Biochemist: The target is a STAS-like domain-containing protein from Cyanophyceae, possibly just one domain of it.

Target sequence: MLYKVYDITGKFATDCDSGQELYDLIYPQLEQGKSVELDFTDVGVFASAFFNYAIGQLLQHKIVVDQLNHLLTFKALSPMGHNVLKRVVDNAKQYYADPQSRQAVDTVLEEYAASL

Starting binder, an 86-residue minibinder: SELEELYYEGIQAKSPEEMIDIGVELYERGVTPKRIAELIITYLDRNPENAEEILIRSLKRLKEKDPELFKRVLEELKDKVFPVFN

Folding the sequences together gives this model.
């Protein structure tokens, strides 16, 4: 199944809502073992907020993680987009593998806010 | 649109303080705290090696300009900031 990401995000793949929308489309396909291709043609700006919701959330599902490299492919993603995606995937693997990591991140942000 | 152009200007800001000043202007024009948090995250992703310094400067500026928006944006940043620092 091919998804044109531009049709969801426009030029800016930077928001959580577009990320969640893409996740909702692809997760049922991947869960069923179906291949998914994401086409980033004409998408020019990327942020971890988008990729966290679209791709990072997939990593909480062990069945999907085992198949992900096999089933999910990315077309026309810029080098910068690949770098953001790689950080998101690496962080999500660690985040969902260790429940203590989730709480530590929230605590660090709260500590920054308190020191201001 | 004007809002999209202003948002892109914020992404391209020369400093976190300029980015936040643009974010506050966006908020005054009806942009949500969630979208302001996403602006901050996008700005951080464009300079990942300085992300901690940029985040601290952004939050400090935001708190100085609009303490109530600061609280709302801080809540939106939870869960979204993790990938930037790792």
């Amino acid at each position: 199944m091919l998804y044109k990401v531009y049709d969801i995000t426009g030029k800016f793949a930077t928001d959580c809502d577009s990320g969640q929308e893409l996740y909702d489309l692809i997760y049922p396909q991947l869960e069923q073992g179906k291949s998914v291709e994401l086409d980033f043609t004409d998408v020019g700006v990327f942020a971890s907020a988008f990729f966290n919701y679209a791709i990072g959330q997939l990593l909480q599902h062990k069945i999907v993680v085992d198949q992900l490299n096999h089933l999910l492919t990315f077309k026309a993603l810029s080098p910068m987009g690949h770098n953001v995606l790689k950080r998101v995937v690496d962080n999500a693997k660690q985040y969902y593998a260790d429940p203590q990591s989730r709480q530590a991140v929230d605590t660090v942000l709260e500590e920054y806010a308190a020191s201001l | 649109s004007e809002l999209e152009e202003l948002y892109y200007e914020g992404i391209q800001a020369k400093s976190p303080e300029e980015m936040i000043d643009i974010g506050v202007e966006l908020y005054e024009r009806g942009v949500t705290p969630k979208r302001i948090a996403e602006l901050i995250i996008t700005y951080l992703d464009r300079n990942p090696e300085n992300a901690e310094e940029i985040l601290i400067r952004s939050l400090k500026r935001l708190k100085e300009k609009d303490p109530e928006l600061f609280k709302r944006v801080l809540e939106e940043l939870k869960d979204k900031v993790f990938p930037v620092f790792n």

Where is the site?

Structural biologist: It spans the target's loop residues F12, T14 and V45 to A47, helical residues such as C16 and A49, and a long stretch from M80 to L116. A computational model judges each predicted interface, so structures and binding changes alike are calculated, not measured.

Biochemist: The binder's R46, in helix 3, has no stable contact with the target. Does predicted binding survive R46Q intact?

Structural biologist: Yes, and it improves, so this becomes the working design. The glutamine only grazes the target's M80, which hardly explains the gain. Removing a positive charge near the target's R87 may help.

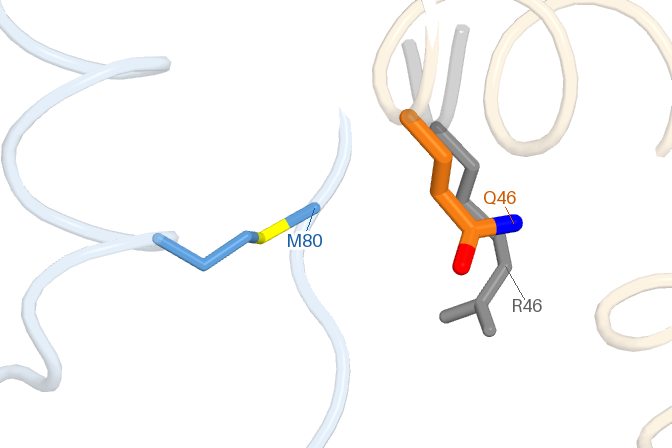
R46Q beside the target's M80, with the old side chain in gray, the new one in orange and target residues in blue. Only one of the repeated predictions is pictured each time, with dashes for its possible hydrogen bonds; a bond that most other predictions lack is treated as absent in the text.

Biochemist: In binder helix 1, E4 brushes the target's F12 and I11 rests on its V45. Briefly: E4F with I11G, and predicted binding?

Structural biologist: They impair it severely. F4 still only brushes the target's F12, and G11 holds no contact. Glycine removes a hydrophobic side chain and tends to destabilize helices, so I suspect it, but the mutations come together.

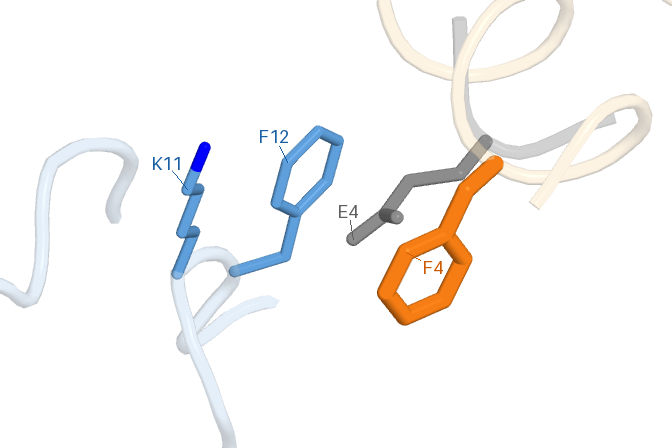
E4F with the target's K11 and F12.

Biochemist: Does I11L alone, changing that same contact with the target's V45, impair binding in the model?

Structural biologist: Yes, badly. The leucine lies against the target's F12 instead, and the binder's E38 and F82 lose packing on the target's C16 and N52, respectively. Isoleucine's branched shape seems to matter beyond its hydrophobicity.

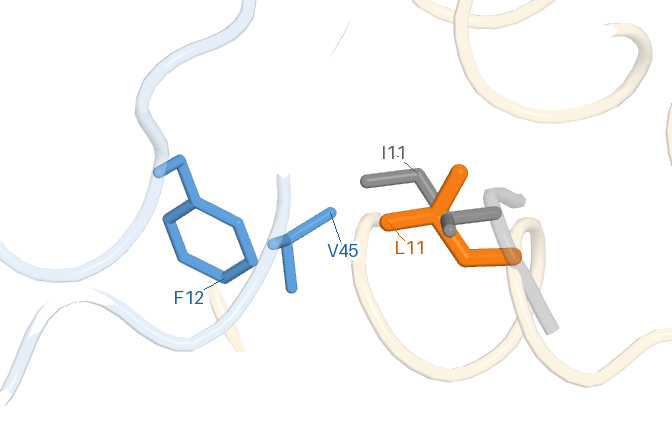
I11L with the target's F12 and V45.

Biochemist: P83, in binder helix 5, touches the target's V105. Is binding expected to survive P83F?

Structural biologist: Yes, and it improves. The ring nestles among the target's N52, V88, N91, A92 and Y95, and its backbone hydrogen-bonds to N91. Some contacts shift elsewhere, but the ring probably fills a hollow that proline cannot. F83 joins the working design.

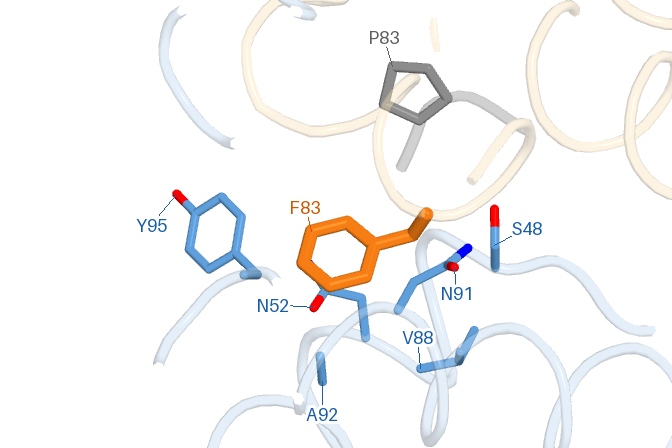
P83F, with the old binder laid onto the new pose, among the target's S48, N52, V88, N91, A92 and Y95.

Biochemist: In the same helix, L74 meets the target's L109 and A113, and K80 meets its C16. What do L74I and K80L together do to predicted binding?

Structural biologist: They improve it, and both are carried forward. I74 keeps only the target's A113, while L80 reaches its A49 as well as C16. The binder's L59 now packs on the target's Y112, as binder E52 lets go of it. Leucine plausibly suits the nonpolar C16 and A49 patch better than lysine, though neither mutation is isolated.

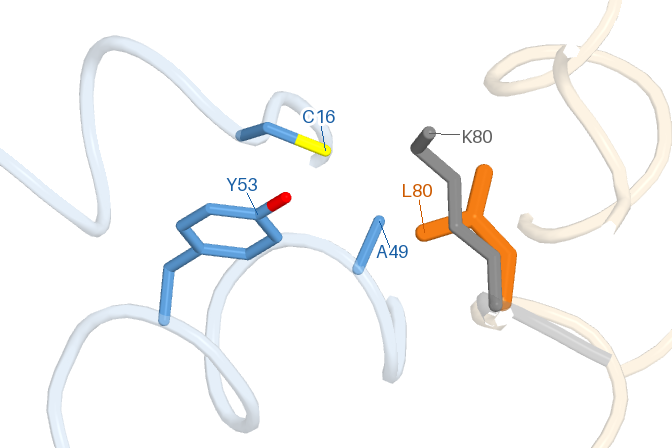
K80L with the target's C16, A49 and Y53.

Biochemist: The binder's F82 lies against the target's N91, Q94, Y95, S101, R102 and V105, with a backbone hydrogen bond to N91. Does F82Y impair modelled binding?

Structural biologist: No, it stays about level, and the working design keeps phenylalanine. Tyrosine retains most of the packing, losing the target's Q94 and adding a hydrogen bond to S101. That bond may merely repay the cost of taking the hydroxyl out of water.

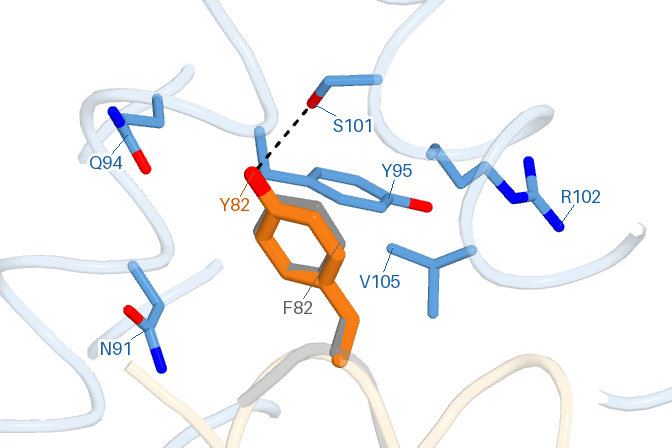
F82Y with the target's N91, Q94, Y95, S101, R102 and V105.

Biochemist: Now F82Y comes with Q46N, I74L and L80K, at binder positions touching the target's M80, A113, and C16 with A49, respectively. Does predicted binding hold up?

Structural biologist: No, it weakens sharply. N46 makes only glancing contacts, L74 regains the target's L109, and K80 loses its A49. The binder's P48 and F83 also slip off the target's R87 and V88, respectively. F82Y alone is neutral, so undoing the helpful pair at 74 and 80 probably contributes, and Q46N may too.

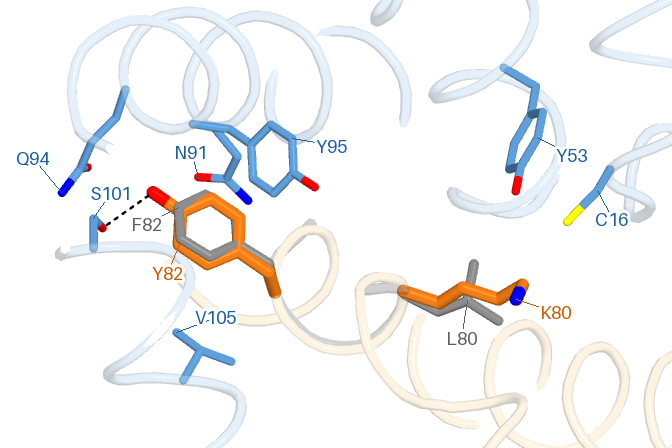
F82Y and L80K with the target's C16, Y53, N91, Q94, Y95, S101 and V105.

Biochemist: L59, in binder helix 4, sits on the target's Y112. Briefly: L59N and expected binding?

Structural biologist: It impairs it greatly. Asparagine only skims the target's L116, and the binder's I56 also loses the target's Y112. A short polar side chain is probably a poor partner for this hydrophobic surface.

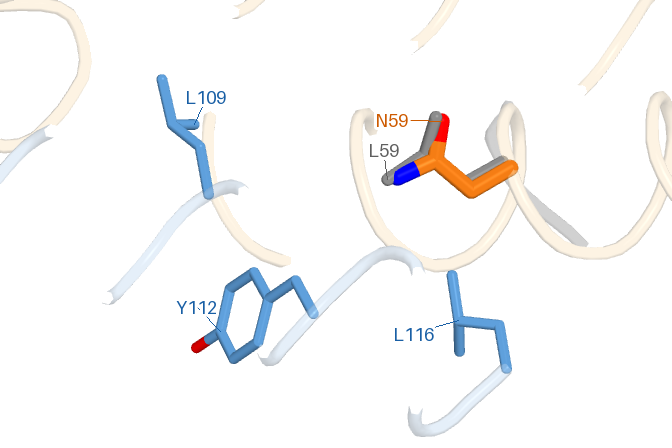
L59N with the target's L109, Y112 and L116.

Biochemist: Does L59F, at that same contact with the target's Y112, impair predicted binding?

Structural biologist: Yes, heavily, even though the ring touches the target's Y112 and L116. Some contacts appear elsewhere, but the binder's E38 loses packing on target C16, L80 leaves target A49, and F82 loses its bond to target N91. The extra bulk may shift the whole binder.

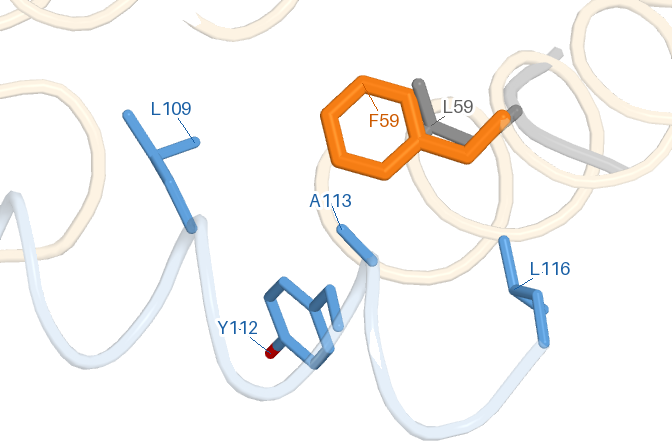
L59F with the target's L109, Y112, A113 and L116.

Biochemist: And does modelled binding survive L59A in place of that leucine?

Structural biologist: No, it again falls steeply. Alanine loses the target's Y112 and scarcely reaches L116. With polar, larger and smaller replacements all faring poorly, this spot appears to need leucine's size as well as its hydrophobicity. L59 stays.

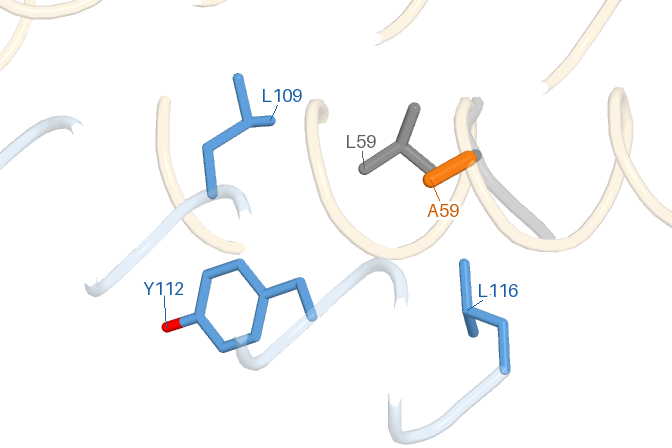
L59A with the target's L109, Y112 and L116.

Biochemist: K71, in binder helix 5, makes no lasting contact with the target. What does the model make of K71E?

Structural biologist: Essentially no effect, and the working design is unchanged. Glutamate makes no contact either, so the charge reversal is presumably too remote to matter.

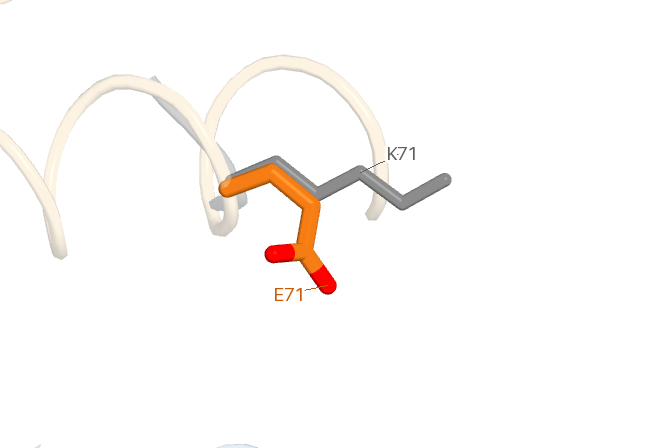
K71E, with no target residue close enough to draw.

Biochemist: D45, in binder helix 3, packs on the target's A47, S48 and V84, hydrogen-bonds to the side chain and backbone of S48, and forms a salt bridge with R87. Does D45I impair predicted binding?

Structural biologist: Yes, drastically. The model cannot place this variant with confidence, so I can't describe new contacts. Isoleucine can neither accept those hydrogen bonds nor pair with arginine, which suggests that the carboxylate anchors the interface.

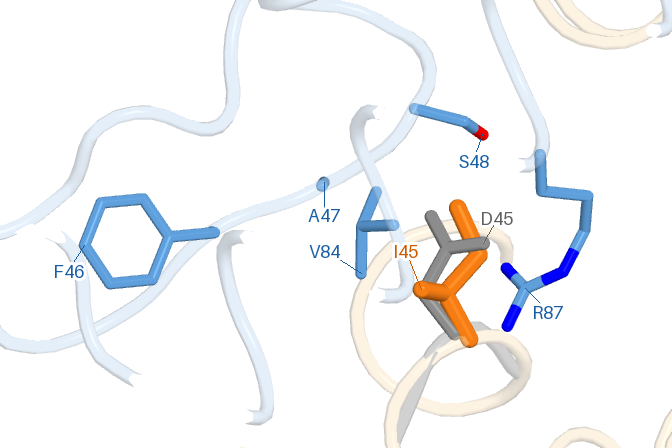
D45I, laid onto the earlier design's pose, with the target's F46, A47, S48, V84 and R87.

Biochemist: The binder's K63 packs on the target's L116 and hydrogen-bonds to its backbone, while binder F82 covers the patch around target Y95. Is binding expected to survive K63R with F82M intact?

Structural biologist: No, it weakens. R63 loses the hydrogen bond and just grazes the target's L116, and M82 keeps only the target's Y95. A flexible methionine probably cannot cover the surface as a flat ring does, but either mutation could be responsible.

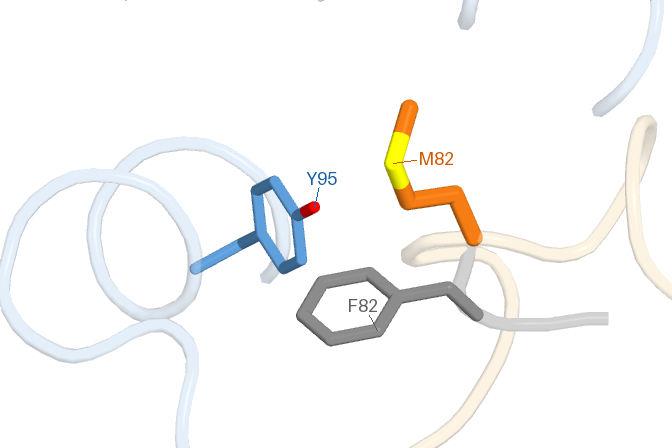
F82M, with the old binder laid onto the new pose, beside the target's Y95.

Biochemist: The binder's Y7 in helix 1, E28 in helix 2, T32 in a loop and K71 all lack steady target contacts. Briefly: Y7F, E28R, T32K and K71E, and predicted binding?

Structural biologist: They improve it, and all four enter the working design. F7 packs on the target's T14, and the binder's R35 gains a hydrogen bond to that threonine. The other three make no contact. Dropping the hydroxyl may let the ring settle closer, but the charge changes could also contribute, and only K71E appears alone, with no effect.

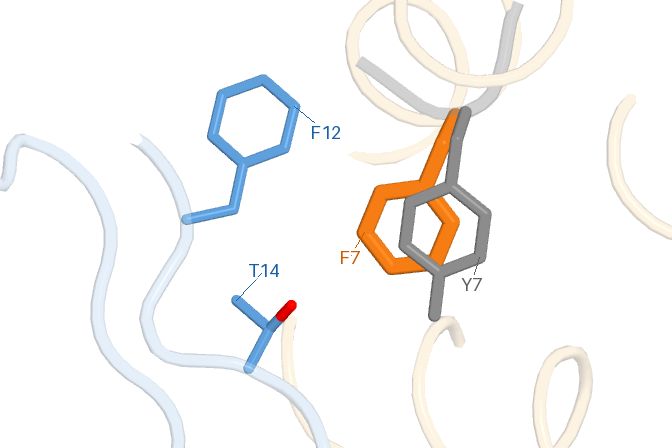
Y7F with the target's F12 and T14.

Biochemist: Next come F7Y, D45H, V81G and F82V. Those binder residues currently engage the target's T14, its S48 and R87, its L109, and its Y95 patch, respectively. Do the mutations impair modelled binding?

Structural biologist: Yes, severely, and no reliable pose emerges. Losing the aspartate could be enough, as with D45I, but shrinking two hydrophobic side chains and restoring the tyrosine may add to it.

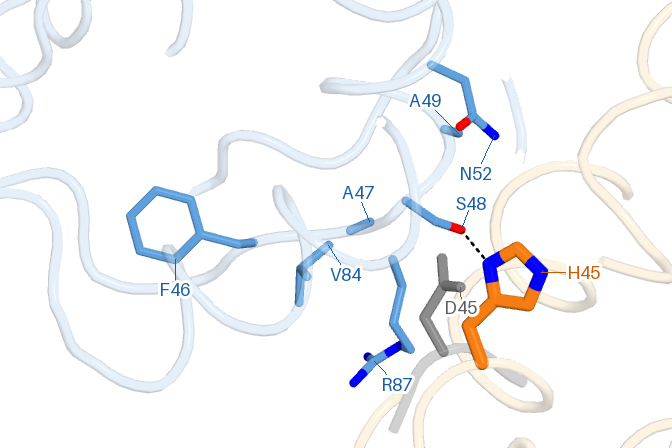
D45H with the target's F46, A47, S48, A49, N52, V84 and R87.

Biochemist: F85, in the binder's terminal loop, hydrogen-bonds through its backbone to the target's N91. Does predicted binding survive F85Y intact?

Structural biologist: No, it weakens. Y85 holds no stable contact, and the binder's F7 and L80 lose the target's T14 and A49, respectively, though a few other contacts form. Since the lost bond belongs to the backbone, the hydroxyl probably acts indirectly, by repositioning the tail.

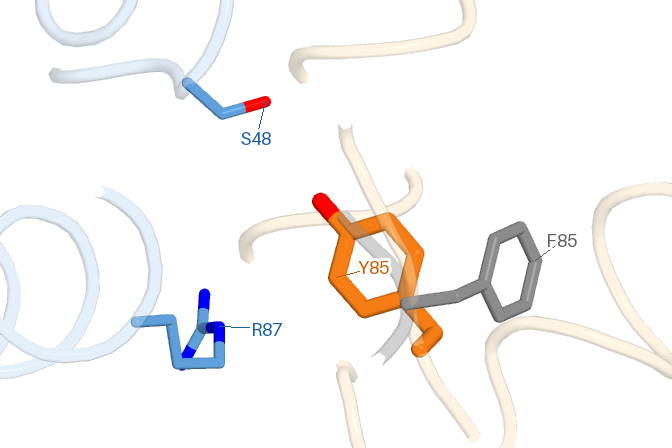
F85Y with the target's S48 and R87.

Biochemist: The binder's E4 still only brushes the target's F12. What is the prediction for E4D?

Structural biologist: No real effect, so E4 stays. Aspartate keeps the charge and the same faint contact, as would be expected at the rim of an interface.

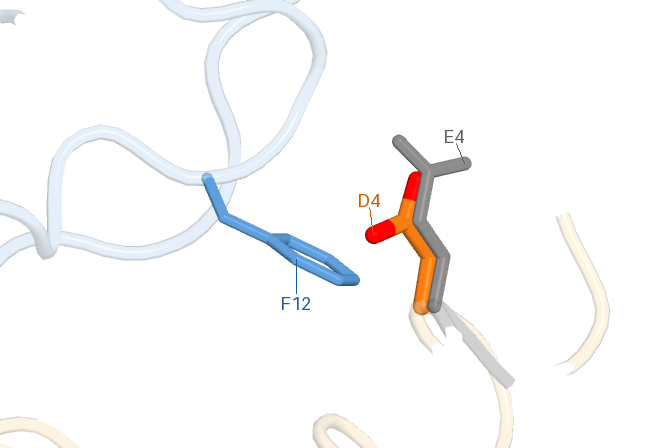
E4D with the target's F12.

Biochemist: The binder's I74 touches the target's A113, and binder F83 sits in the hollow by target V88 and Y95. Do I74F and F83P impair predicted binding?

Structural biologist: Yes, they do. F74 adds the target's L109, while P83 keeps the backbone bond to target N91 but packs only on V105. Emptying the hollow is the likely cost, given the earlier gain from P83F, although I74F may share in it.

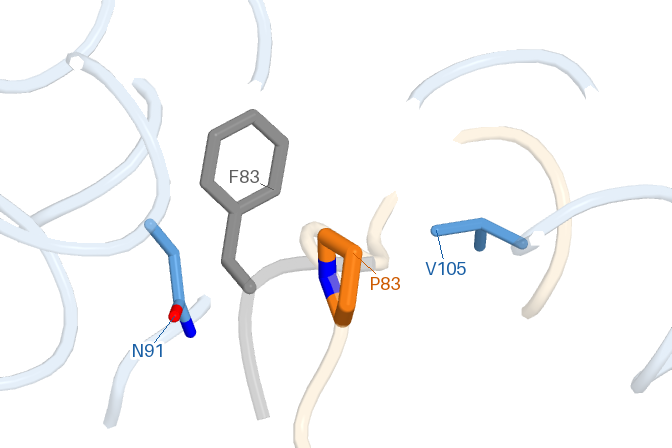
F83P, with the old binder laid onto the new pose, beside the target's N91 and V105.

Biochemist: Which design comes out best overall?

Structural biologist: The working design carrying Y7F, E28R, T32K, R46Q, K71E, L74I, K80L and P83F. It is predicted to bind far better than the start, with a confidently modelled interface.

Final sequence: SELEELFYEGIQAKSPEEMIDIGVELYRRGVKPKRIAELIITYLDQNPENAEEILIRSLKRLKEKDPELFERVIEELKDLVFFVFN

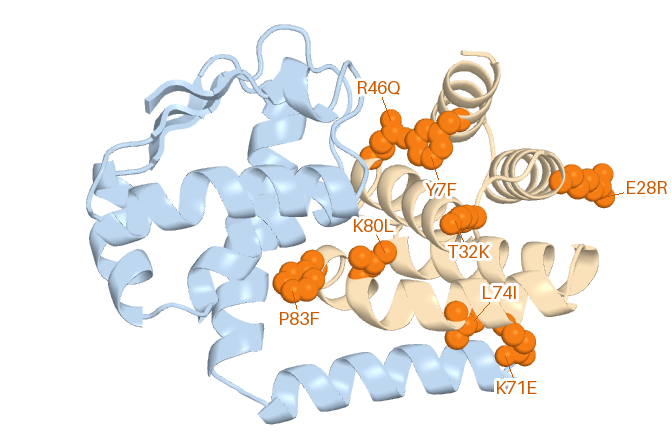
The whole final complex, with the target in pale blue, the binder in pale orange and side chains that differ from the start as orange spheres.

Biochemist: So what does this target want from a binder?

Structural biologist: The predictions favor an aspartate at binder position 45, facing the target's S48 and R87, with well-fitted hydrophobic side chains around it. That means isoleucine at 11 against target V45, leucine at 59 against target Y112, phenylalanine at 83 between target V88 and Y95, and an aromatic ring at 82. They also prefer glutamine to arginine at 46. F7, I74, L80 and K63 are supported only by combined mutations, while positions 4 and 71 tolerate the single changes tried.

The predictions argue against removing the carboxylate at 45, reshaping 11 or 59 even with another hydrophobic residue, returning 83 to proline, or adding a hydroxyl at 85.